# A nanobody against an archaeal TIGR04076 family protein, one replacement at a time

The target, a TIGR04076 family protein from Archaea (possibly one domain of it): MTFKISIEITDILEEGNCPVGHTVGETFSYPEDRGKICAAAFNAIFPYIRVLESGGSYPFFEDDGNMHKACCPDYKRPVVFKMTRTTI

The starting nanobody, numbered straight along the chain: QVQLQESGGGVVGPGGSLRLACAFSGRTDNLFKEAWFRQTPGEERDFVAAIWVDNGVESYGDFVEGRFTITRDNAKNTVNLQMNFLKPEDTADYYCAAELKVDDYDNERYWGQGTQVTVSS

Folding the sequences together gives this model.
Amino acid sequence: MTFKISIEITDILEEGNCPVGHTVGETFSYPEDRGKICAAAFNAIFPYIRVLESGGSYPFFEDDGNMHKACCPDYKRPVVFKMTRTTI
Amino acid sequence: QVQLQESGGGVVGPGGSLRLACAFSGRTDNLFKEAWFRQTPGEERDFVAAIWVDNGVESYGDFVEGRFTITRDNAKNTVNLQMNFLKPEDTADYYCAAELKVDDYDNERYWGQGTQVTVSS
């Protein structure tokens, strides 16, 4: 099975703007757009992307194991990334 | 202070095209991101597209579906939004925005006055 991985910014958990300019509503295709994501954020979400693209999941994943949300490590304004797998 | 002036809005039929422009003037030396948002009455502003000044990286909202393209003219400090295959649901006020660095951790966003786009059959 081949999977498409989509990434969407769904929230910033505190008041203010992301220091590198990420905005709620931005979308990305993995792997094509990985360079567009803040490096610290990508480092934080990449382990989940690898699980998703391999066809695996963890018990805490949502949407029948096809979705997970995680945030960047910015403790002041955590940007939330939603990762979604779909079968191609 | 930075000033923003939108232009290019109007009325088109479904499937039509429009090109929006935004000119930035005033103090622009710490400008790092330019963007477009849209808003219908009574709703929050929705992210449409952004471009980063230093590296030209582009990002788009999900509803754009490849129909819009953001571009920047570095020499003129302008940003454009090419809008193709317009749908009635694209009807909104379109706002350009500039993000300027305040310090290492904080940015300030400045807005234009908006330009109306109406897609009607």
């Amino acid at each position: 099975m081949t999977f498409k991985i989509s990434i969407e910014i769904t929230d910033i958990l505190e008041e203010g703007n992301c220091p590198v300019g990420h905005t709620v509503g931005e979308t990305f295709s993995y792997p094509e757009d990985r360079g567009k994501i803040c490096a610290a954020a990508f480092n934080a979400i990449f382990p989940y992307i690898r699980v998703l693209e391999s066809g695996g999941s963890y018990p805490f994943f949502e949407d029948d194991g096809n979705m997970h949300k995680a945030c960047c490590p910015d403790y002041k304004r955590p940007v939330v990334f939603k990762m979604t797998r779909t079968t191609i | 202070q930075v000033q923003l002036q939108e232009s290019g809005g109007g009325v088109v039929g479904p499937g039509g095209s429009l090109r929006l422009a935004c000119a930035f003037s005033g103090r622009t030396d710490n400008l790092f991101k330019e963007a477009w948002f849209r808003q219908t009455p009574g709703e929050e502003r929705d992210f449409v597209a952004a471009i980063w000044v230093d590296n030209g990286v582009e990002s788009y909202g999900d509803f754009v579906e490849g129909r819009f393209t953001i571009t920047r003219d570095n020499a003129k400090n302008t940003v454009n939004l090419q809008m193709n295959f317009l749908k009635p649901e694209d009807t909104a006020d379109y706002y350009c925005a500039a993000e300027l660095k305040v310090d290492d951790y904080d940015n300030e966003r400045y807005w234009g006055q908006g330009t109306q786009v109406t897609v009607s059959s």

Where does this nanobody sit? On the target, it meets a loop from Asn17 to Val24, the strand Gly25 to Phe28 that follows, the helix residues Gly35 and Lys36, and Arg77 on a separate loop. The site offers small and greasy surface at Val20 and Gly21, exposed backbone along the loop, a negative charge at Glu26, and positive charges at Lys36 and Arg77.

All three binder loops take part. From CDR1, Phe32 and Lys33 meet the Val20-Gly21 stretch. From CDR2, Trp52 reaches the same stretch, while residues 57 to 59 face Lys36 and Glu26. From CDR3, Lys101 and Asn107 hydrogen-bond to loop backbone, and Asp106 pairs with Arg77. Framework residues help too: Phe47 lies against Thr23, Gly25 and Glu26, and the backbone of Tyr60 pairs with that of Thr27.

Structures and binding effects here are computed; plausible as they are, nobody has measured them. Each step starts from the template, the best-predicted design so far.

## 1. Trp52Asn

Trp52, in CDR2, lies against the target's Gly21, and its side chain hydrogen-bonds to the backbone of Val20. Asparagine is also able to hydrogen-bond, but it is much smaller and has no ring. Can Trp52Asn be regarded as beneficial for engagement of the target?

No, it is predicted to be strongly detrimental, and the template stays as it was. The model no longer settles on a trustworthy placement, so no new contacts can be read. The likely reason is the lost aromatic surface: polarity alone does not seem to replace a broad ring beside Gly21.

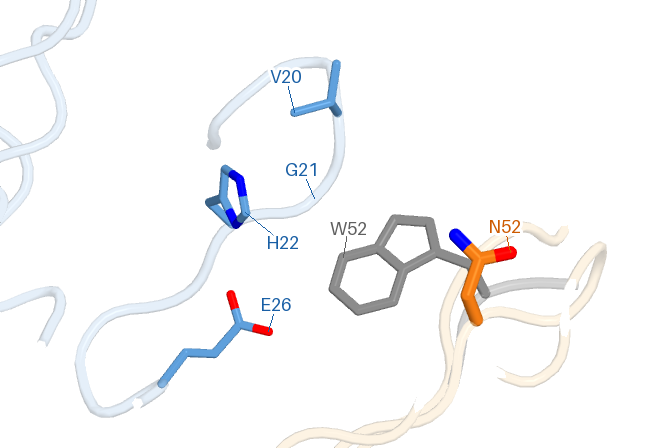
Close-up of Trp52Asn, with the old side chain in gray, the new one in orange and the target's Val20, Gly21, His22 and Glu26 in blue. Throughout, dashed lines are the polar contacts of just the one model drawn; the text goes by what most predictions agree on, which may be fewer bonds.

## 2. Tyr105Glu/Asp106Asn/Asn107Ser

Now three neighbors in CDR3 change together. In the template, the backbone of Tyr105 hydrogen-bonds to the target's Arg77, Asp106 forms a salt bridge with the same arginine, and the side chain of Asn107 hydrogen-bonds to the backbone of Cys18. The replacements move a negative charge from position 106 to 105 and shorten 107. Is the triple variant a weaker or stronger partner for the target?

Weaker, it appears, and the predicted drop is large. The template is kept. The computed complex has no dependable arrangement, so we cannot see what the new residues would touch. Asp106Asn does remove the charge that paired with Arg77, which may contribute, but the three replacements came together and the blame cannot be divided.

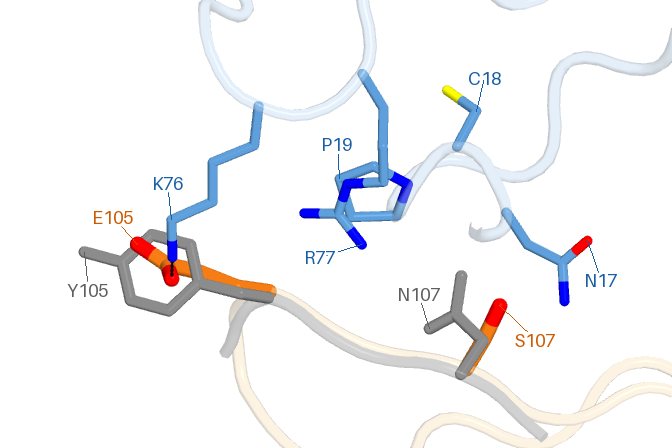
Close-up of Tyr105Glu and Asn107Ser, with the target's Asn17, Cys18, Pro19, Lys76 and Arg77.

## 3. Arg109Gln

Arg109 sits near the end of CDR3, at the margin of the interface, with only slight contact to the target's Asn17 and Thr23. Glutamine is shorter and uncharged, though still polar. What does Arg109Gln do to the strength of the complex?

It strengthens it, according to the prediction, and Gln109 is carried forward in the new template. Yet the new side chain makes only a faint contact with Asn17, and the one with Thr23 is gone. The contacts therefore do not explain the gain. What the step does suggest is that a positive charge is not needed here.

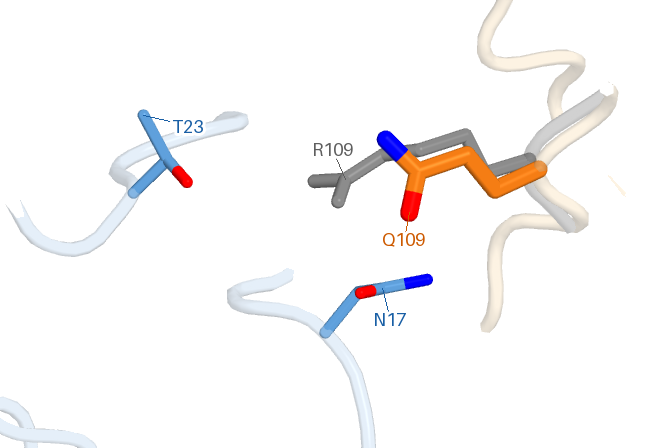
Close-up of Arg109Gln, with the target's Asn17 and Thr23.

## 4. Lys33Arg

Lys33, in CDR1, lies against the target's Gly21 and hydrogen-bonds through its side chain to that residue's backbone. Arginine keeps the positive charge but carries a larger, flatter head group. Can you tell me whether Lys33Arg improves or worsens binding to the target?

It worsens it, and by a wide margin in the prediction, so Lys33 stays in the template. No reliable placement comes out of the model for the arginine. Since the charge is unchanged, size is the natural suspect: the space beside Gly21 may suit lysine's slimmer end and not the bulkier one.

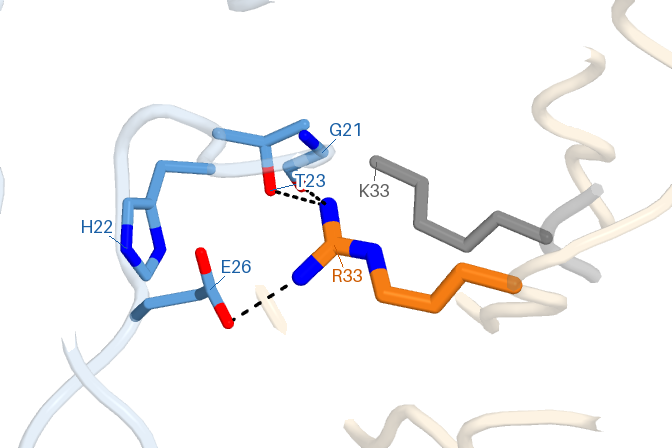
Close-up of Lys33Arg, with the target's Gly21, His22, Thr23 and Glu26.

## 5. Phe32Tyr

Next to it in CDR1, Phe32 rests its ring on the target's Val20 and Gly21. Tyrosine has the same ring with one hydroxyl added. Can Phe32Tyr be regarded as beneficial for engagement of the target?

No, the prediction makes it heavily detrimental, and Phe32 remains. Again the modelled pose is too uncertain to read. The ring itself is retained, so the added polar group is the likely problem, perhaps because it is poorly accommodated against such a greasy patch.

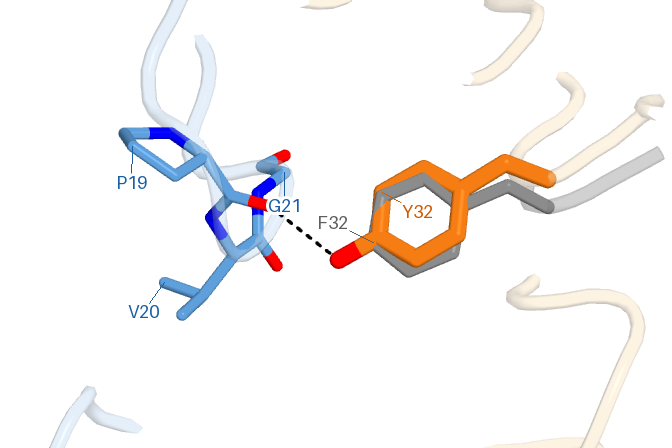
Close-up of Phe32Tyr, with the target's Pro19, Val20 and Gly21.

## 6. Tyr105Lys

We return to CDR3, this time to position 105 alone. The backbone of Tyr105 hydrogen-bonds to the target's Arg77, a bond that in principle any residue could make. Lysine swaps the aromatic ring for a flexible, positively charged chain. Is the Tyr105Lys variant a weaker or stronger partner for the target?

Weaker, it appears, with a large predicted loss; the template keeps Tyr105. The model offers no firm placement for the variant. A positive charge brought close to Arg77 would be expected to repel it, and the ring is lost as well, so the side chain seems to matter even where the listed bond belongs to the backbone.

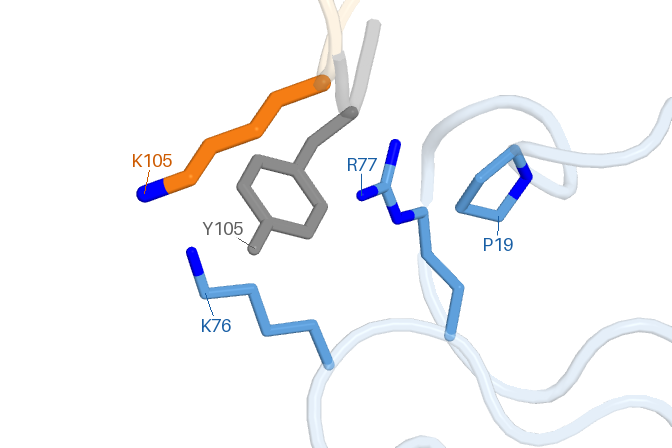
Close-up of Tyr105Lys, the variant laid onto the earlier design's pose, with the target's Pro19, Lys76 and Arg77.

## 7. Ser59Asp

Ser59, in CDR2, lies against the target's Glu26 and hydrogen-bonds to it. Aspartate is only a little larger, but it is negatively charged. What does Ser59Asp do to the strength of the complex?

It weakens it greatly, if the prediction holds, and Ser59 stays. The complex is not confidently modelled, so the aspartate's own contacts are unknown. The simplest inference is repulsion: two negative charges would face each other where a neutral hydroxyl had met Glu26.

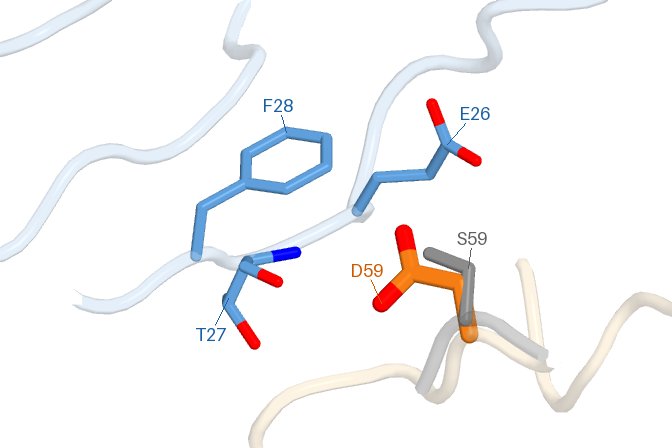
Close-up of Ser59Asp, with the target's Glu26, Thr27 and Phe28.

## 8. Glu58Asp

One position earlier in CDR2, the backbone of Glu58 hydrogen-bonds to the target's Lys36. Its acidic side chain forms no steady salt bridge with that lysine. Aspartate carries the same charge on a shorter chain. Can you tell me whether Glu58Asp improves or worsens binding to the target?

It improves it, by the prediction, and Asp58 joins Gln109 in the new template. The backbone hydrogen bond to Lys36 is kept, and the side chain now adds a salt bridge with the same residue. That extra pairing of opposite charges probably accounts for the gain, with the shorter acid better placed to make it.

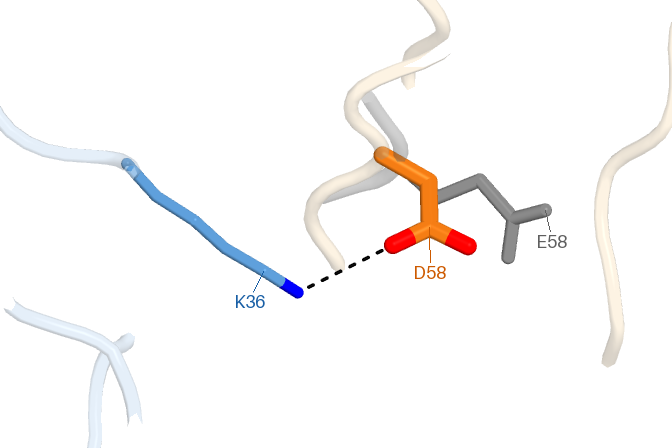
Close-up of Glu58Asp, with the target's Lys36.

## 9. Ser59Asn/Tyr105Ser/Asn107Ser

Here one CDR2 residue and two CDR3 residues change at once. Ser59 hydrogen-bonds to Glu26. In the present template, Tyr105 lies against the target's Pro19, Lys76 and Arg77, hydrogen-bonds to Asp74, and keeps its backbone bond to Arg77. Asn107 holds the backbone of Cys18. Can this triple replacement be regarded as beneficial for engagement of the target?

No, it is predicted to be severely detrimental, and none of the three is kept. This time there is a pose to inspect, and it has shifted. Asn59 reaches the backbone of Thr27 and rests against Phe28 and Lys36. Ser105 retains only the backbone bond to Arg77, while Ser107 still bonds to the backbone of Cys18 and adds a bond from its own backbone to Asn17. Elsewhere, Lys33 gains a salt bridge with Glu26 and Phe37 meets Thr23 and Gly25, but Phe47 leaves those two residues and Trp52 loses its bond to Val20. The lost tyrosine surface may weigh heavily, though the step cannot isolate it.

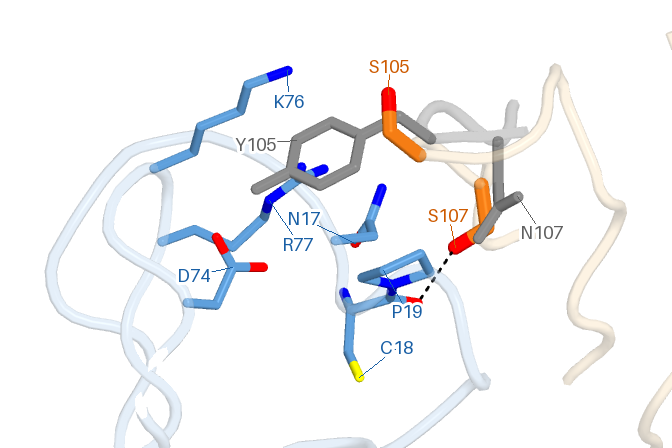
Close-up of Tyr105Ser and Asn107Ser, with the target's Asn17, Cys18, Pro19, Asp74, Lys76 and Arg77.

## 10. Val53Ile/Val57Asn/Val102Ile

Of these three valines, only Val57, in CDR2, has a steady contact, lying against the target's Lys36. Val53 in CDR2 and Val102 in CDR3 have none. Two replacements add a little greasy bulk, and the third brings in a polar amide. Is the variant a weaker or stronger partner for the target?

Stronger, it appears from the prediction, and all three replacements enter the template. Asn57 still lies against Lys36, and Ile53 and Ile102 still lack steady contacts. The visible change is at a residue nobody replaced: Asn107 now hydrogen-bonds to the backbone of Pro19 as well as Cys18. A polar residue may suit the neighborhood of Lys36 better than valine, but the gain belongs to the three together.

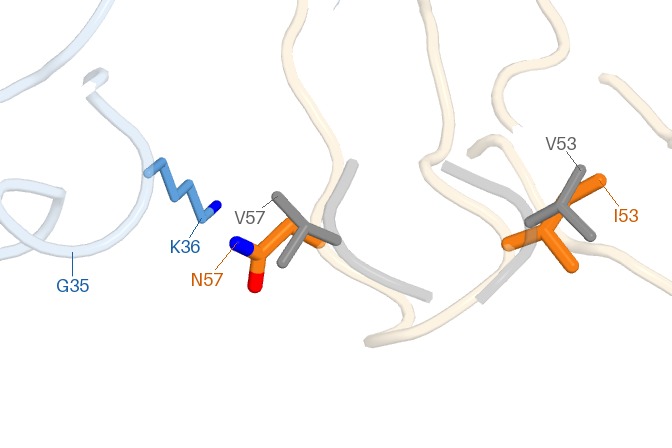
Close-up of Val57Asn and Val53Ile, with the target's Gly35 and Lys36.

## 11. Asn107Tyr

With its side chain bonded to the backbone of both Cys18 and Pro19, Asn107 is now a busy CDR3 residue. Tyrosine could still hydrogen-bond, but it is far larger. What does Asn107Tyr do to the strength of the complex?

It weakens it, and the predicted loss is large. The template keeps Asn107. No convincing placement of the tyrosine emerges. Bulk is the likeliest culprit: a compact side chain working close to the target's backbone leaves little obvious room for a ring.

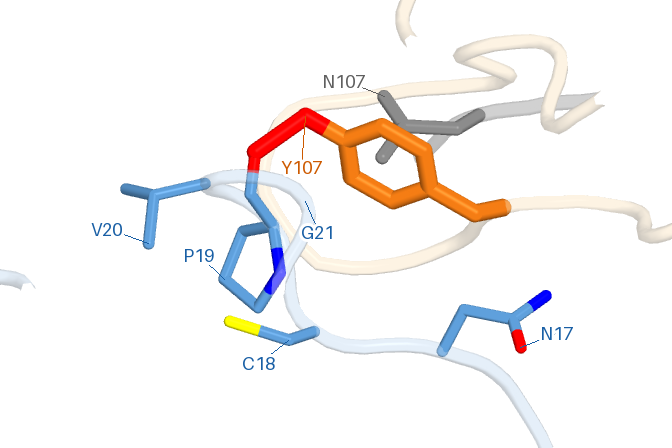
Close-up of Asn107Tyr, with the target's Asn17, Cys18, Pro19, Val20 and Gly21.

## 12. Asp106Gly

Asp106, beside it, forms the salt bridge with the target's Arg77. Glycine has no side chain at all, so it removes the charge and adds flexibility. Can you tell me whether Asp106Gly improves or worsens binding to the target?

It worsens it, the prediction says, plainly though not as drastically as many of the losses so far. Asp106 is retained. Gly106 has no steady contact with the target, and the missing salt bridge is a sufficient explanation.

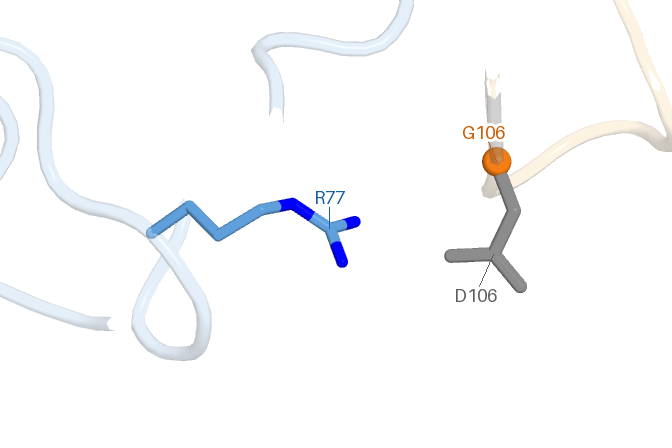
Close-up of Asp106Gly, with the target's Arg77.

## 13. Ser59Pro

Back in CDR2, Ser59 still hydrogen-bonds to Glu26 and lies against it. Proline is similar in bulk but rigid, and its side chain cannot hydrogen-bond. Can Ser59Pro be regarded as beneficial for engagement of the target?

No, it is predicted to be highly detrimental, and the serine stays. The model cannot place the variant with any assurance. Losing the hydroxyl that meets Glu26 is one probable cause; proline's rigidity, which can disturb a loop, may be another.

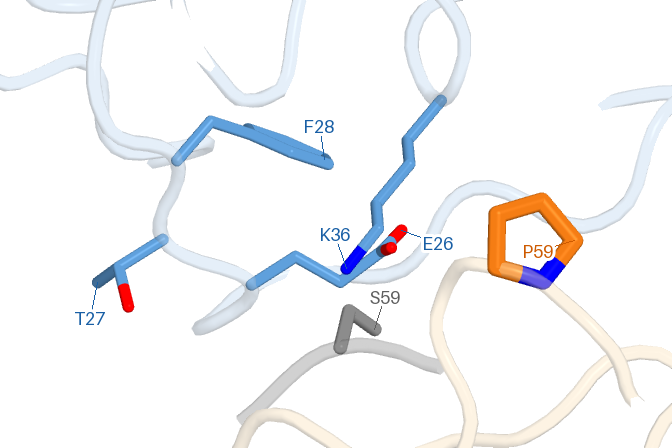
Close-up of Ser59Pro, the variant laid onto the earlier design's pose, with the target's Glu26, Thr27, Phe28 and Lys36.

## 14. Lys101Arg

Lys101, in CDR3, uses its side chain to hydrogen-bond to the backbone of the target's Pro19. Arginine is likewise long, positive and able to hydrogen-bond. Is the Lys101Arg variant a weaker or stronger partner for the target?

Apparently neither, as far as the prediction can tell, so the template keeps its lysine. Arg101 makes the same bond to the backbone of Pro19. With charge, reach and contact all preserved, a neutral result is what one would expect.

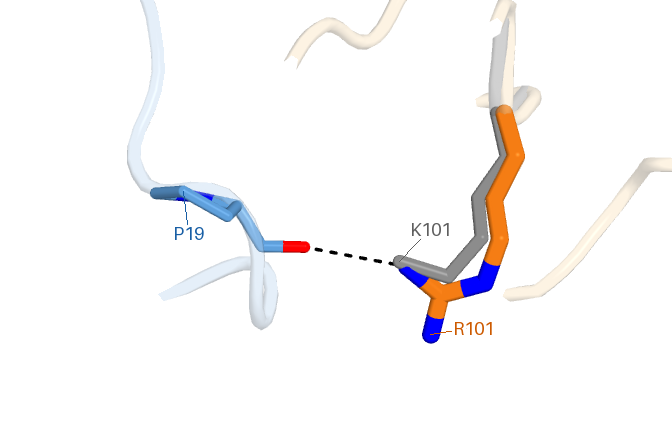
Close-up of Lys101Arg, with the target's Pro19.

## 15. Lys101Trp

Consider the same position with a very different side chain. Tryptophan gives up lysine's charge and flexible reach toward the backbone of Pro19 and offers a wide aromatic surface instead. What does Lys101Trp do to the strength of the complex?

It weakens it severely, by the prediction, and Lys101 remains. The modelled complex is not dependable enough to show where the ring would go. Set beside arginine, the inference is that this position wants a long, positively charged chain and has no good use for a bulky ring.

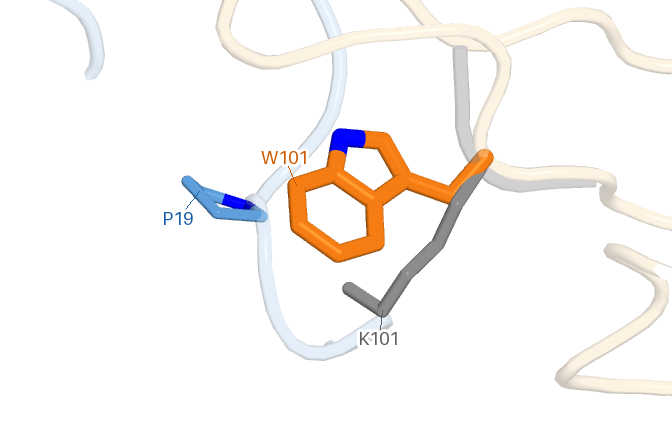
Close-up of Lys101Trp, the variant laid onto the earlier design's pose, with the target's Pro19.

## 16. Lys33Arg/Trp52Arg/Asn57Val

This step combines three positions we have met. Lys33 and Trp52 both work at the Val20-Gly21 stretch, and Asn57 lies against Lys36. Two arginines come in, and position 57 returns to valine. Can you tell me whether the combination improves or worsens binding to the target?

It worsens it, with a large predicted loss, and the template is unchanged. No settled pose is available for any of the three. Lys33Arg did badly by itself, and Trp52Arg again removes the ring beside Gly21, so either could be responsible; the share of Asn57Val cannot be told.

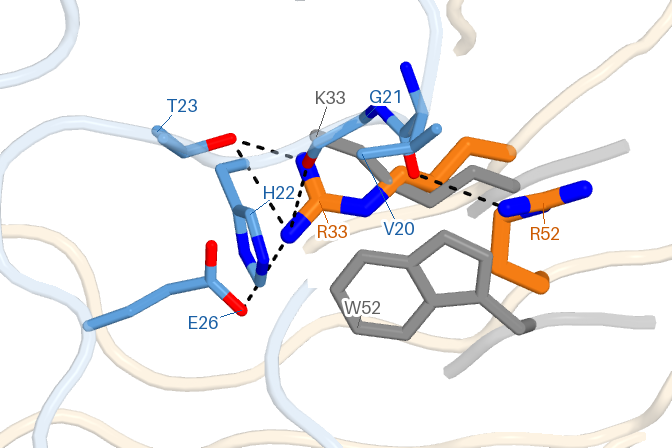
Close-up of Lys33Arg and Trp52Arg, with the target's Val20, Gly21, His22, Thr23 and Glu26.

## 17. Asn57Ala/Asp58Thr/Glu99Trp

Asn57 lies against Lys36, and Asp58 holds the same lysine with a backbone hydrogen bond and a salt bridge. Glu99, in CDR3, only grazes the target's Asn17, Cys18 and Gly21. The replacements trim the first, neutralize the second and put a large ring at the third. Can this trio be regarded as beneficial for engagement of the target?

No, the prediction is strongly detrimental, and all three originals stay. The variant has no pose firm enough to interpret. Threonine cannot form the salt bridge with Lys36, which is a likely part of the loss, but the bulky Trp99 may matter as much.

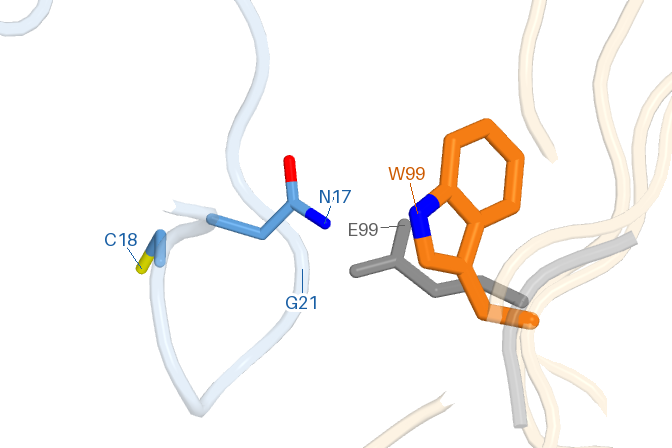
Close-up of Glu99Trp, the variant laid onto the earlier design's pose, with the target's Asn17, Cys18 and Gly21.

## 18. Asn107Phe

Finally, Asn107 again, with its side-chain bonds to the backbone of Cys18 and Pro19. Phenylalanine is a ring of nearly tyrosine's size, without the hydroxyl. Is the Asn107Phe variant a weaker or stronger partner for the target?

Weaker, it appears, with another large predicted drop, and Asn107 holds its place. The computed placement is once more unreliable. Phenylalanine cannot replace the side-chain hydrogen bonds, and, like tyrosine, it brings bulk to a spot that seems to want something compact.

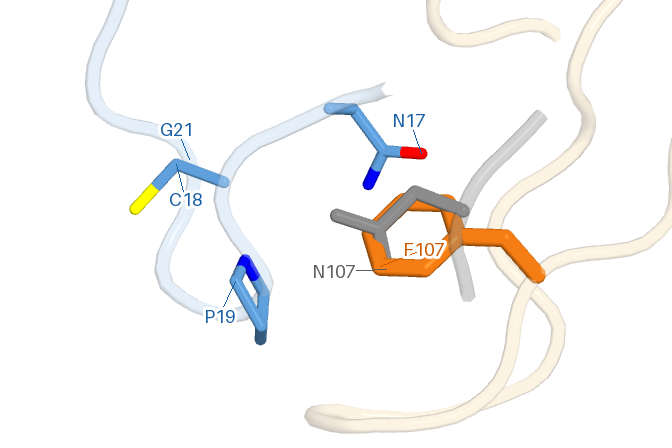
Close-up of Asn107Phe, with the target's Asn17, Cys18, Pro19 and Gly21.

## What does this target want from a binder?

The best design is the template that emerged from step 10. It carries Val53Ile, Val57Asn, Glu58Asp, Val102Ile and Arg109Gln, and it is predicted to bind far more strongly than the starting nanobody: QVQLQESGGGVVGPGGSLRLACAFSGRTDNLFKEAWFRQTPGEERDFVAAIWIDNGNDSYGDFVEGRFTITRDNAKNTVNLQMNFLKPEDTADYYCAAELKIDDYDNEQYWGQGTQVTVSS

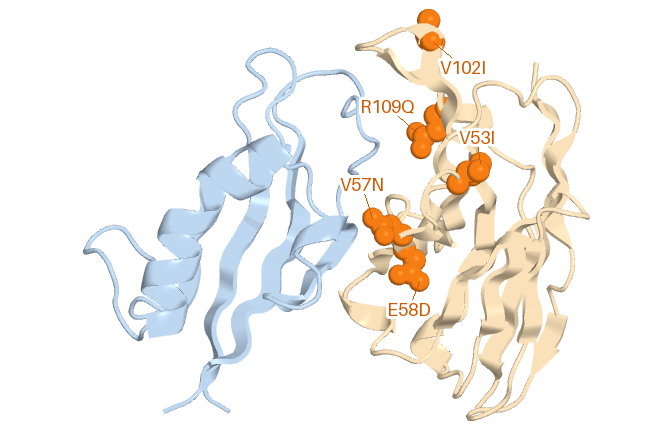
The whole final complex, with the target in pale blue, the binder in pale orange and the side chains that differ from the start shown as orange spheres.

At the Val20-Gly21 stretch, the predictions favor a purely greasy ring at 32, lysine at 33 and tryptophan at 52. Even close relatives fared badly at the first two, and position 52 did poorly when its ring was lost, alone or in combination.

Around the charges, they favor opposites. Asp58 suits Lys36, and Asp106 suits Arg77. Facing Glu26, position 59 is best left as a small, neutral serine: aspartate and proline both failed alone, and asparagine failed in company. Asparagine at 57 looks acceptable beside Lys36, though it was never tested alone.

Along the loop backbone, position 101 favors a long, positive side chain, either lysine or arginine, and 107 favors compact asparagine over large rings. Serine at 107 appeared only in losing combinations, so its own effect is open. Tyrosine is favored at 105, where lysine failed alone and glutamate and serine failed in combinations.

At the margin, Gln109 is favored over arginine for reasons the contacts do not show. What should a designer avoid, then? On these predictions: like charges facing each other, bulk pressed against the loop backbone, and polar groups added to the greasy patch.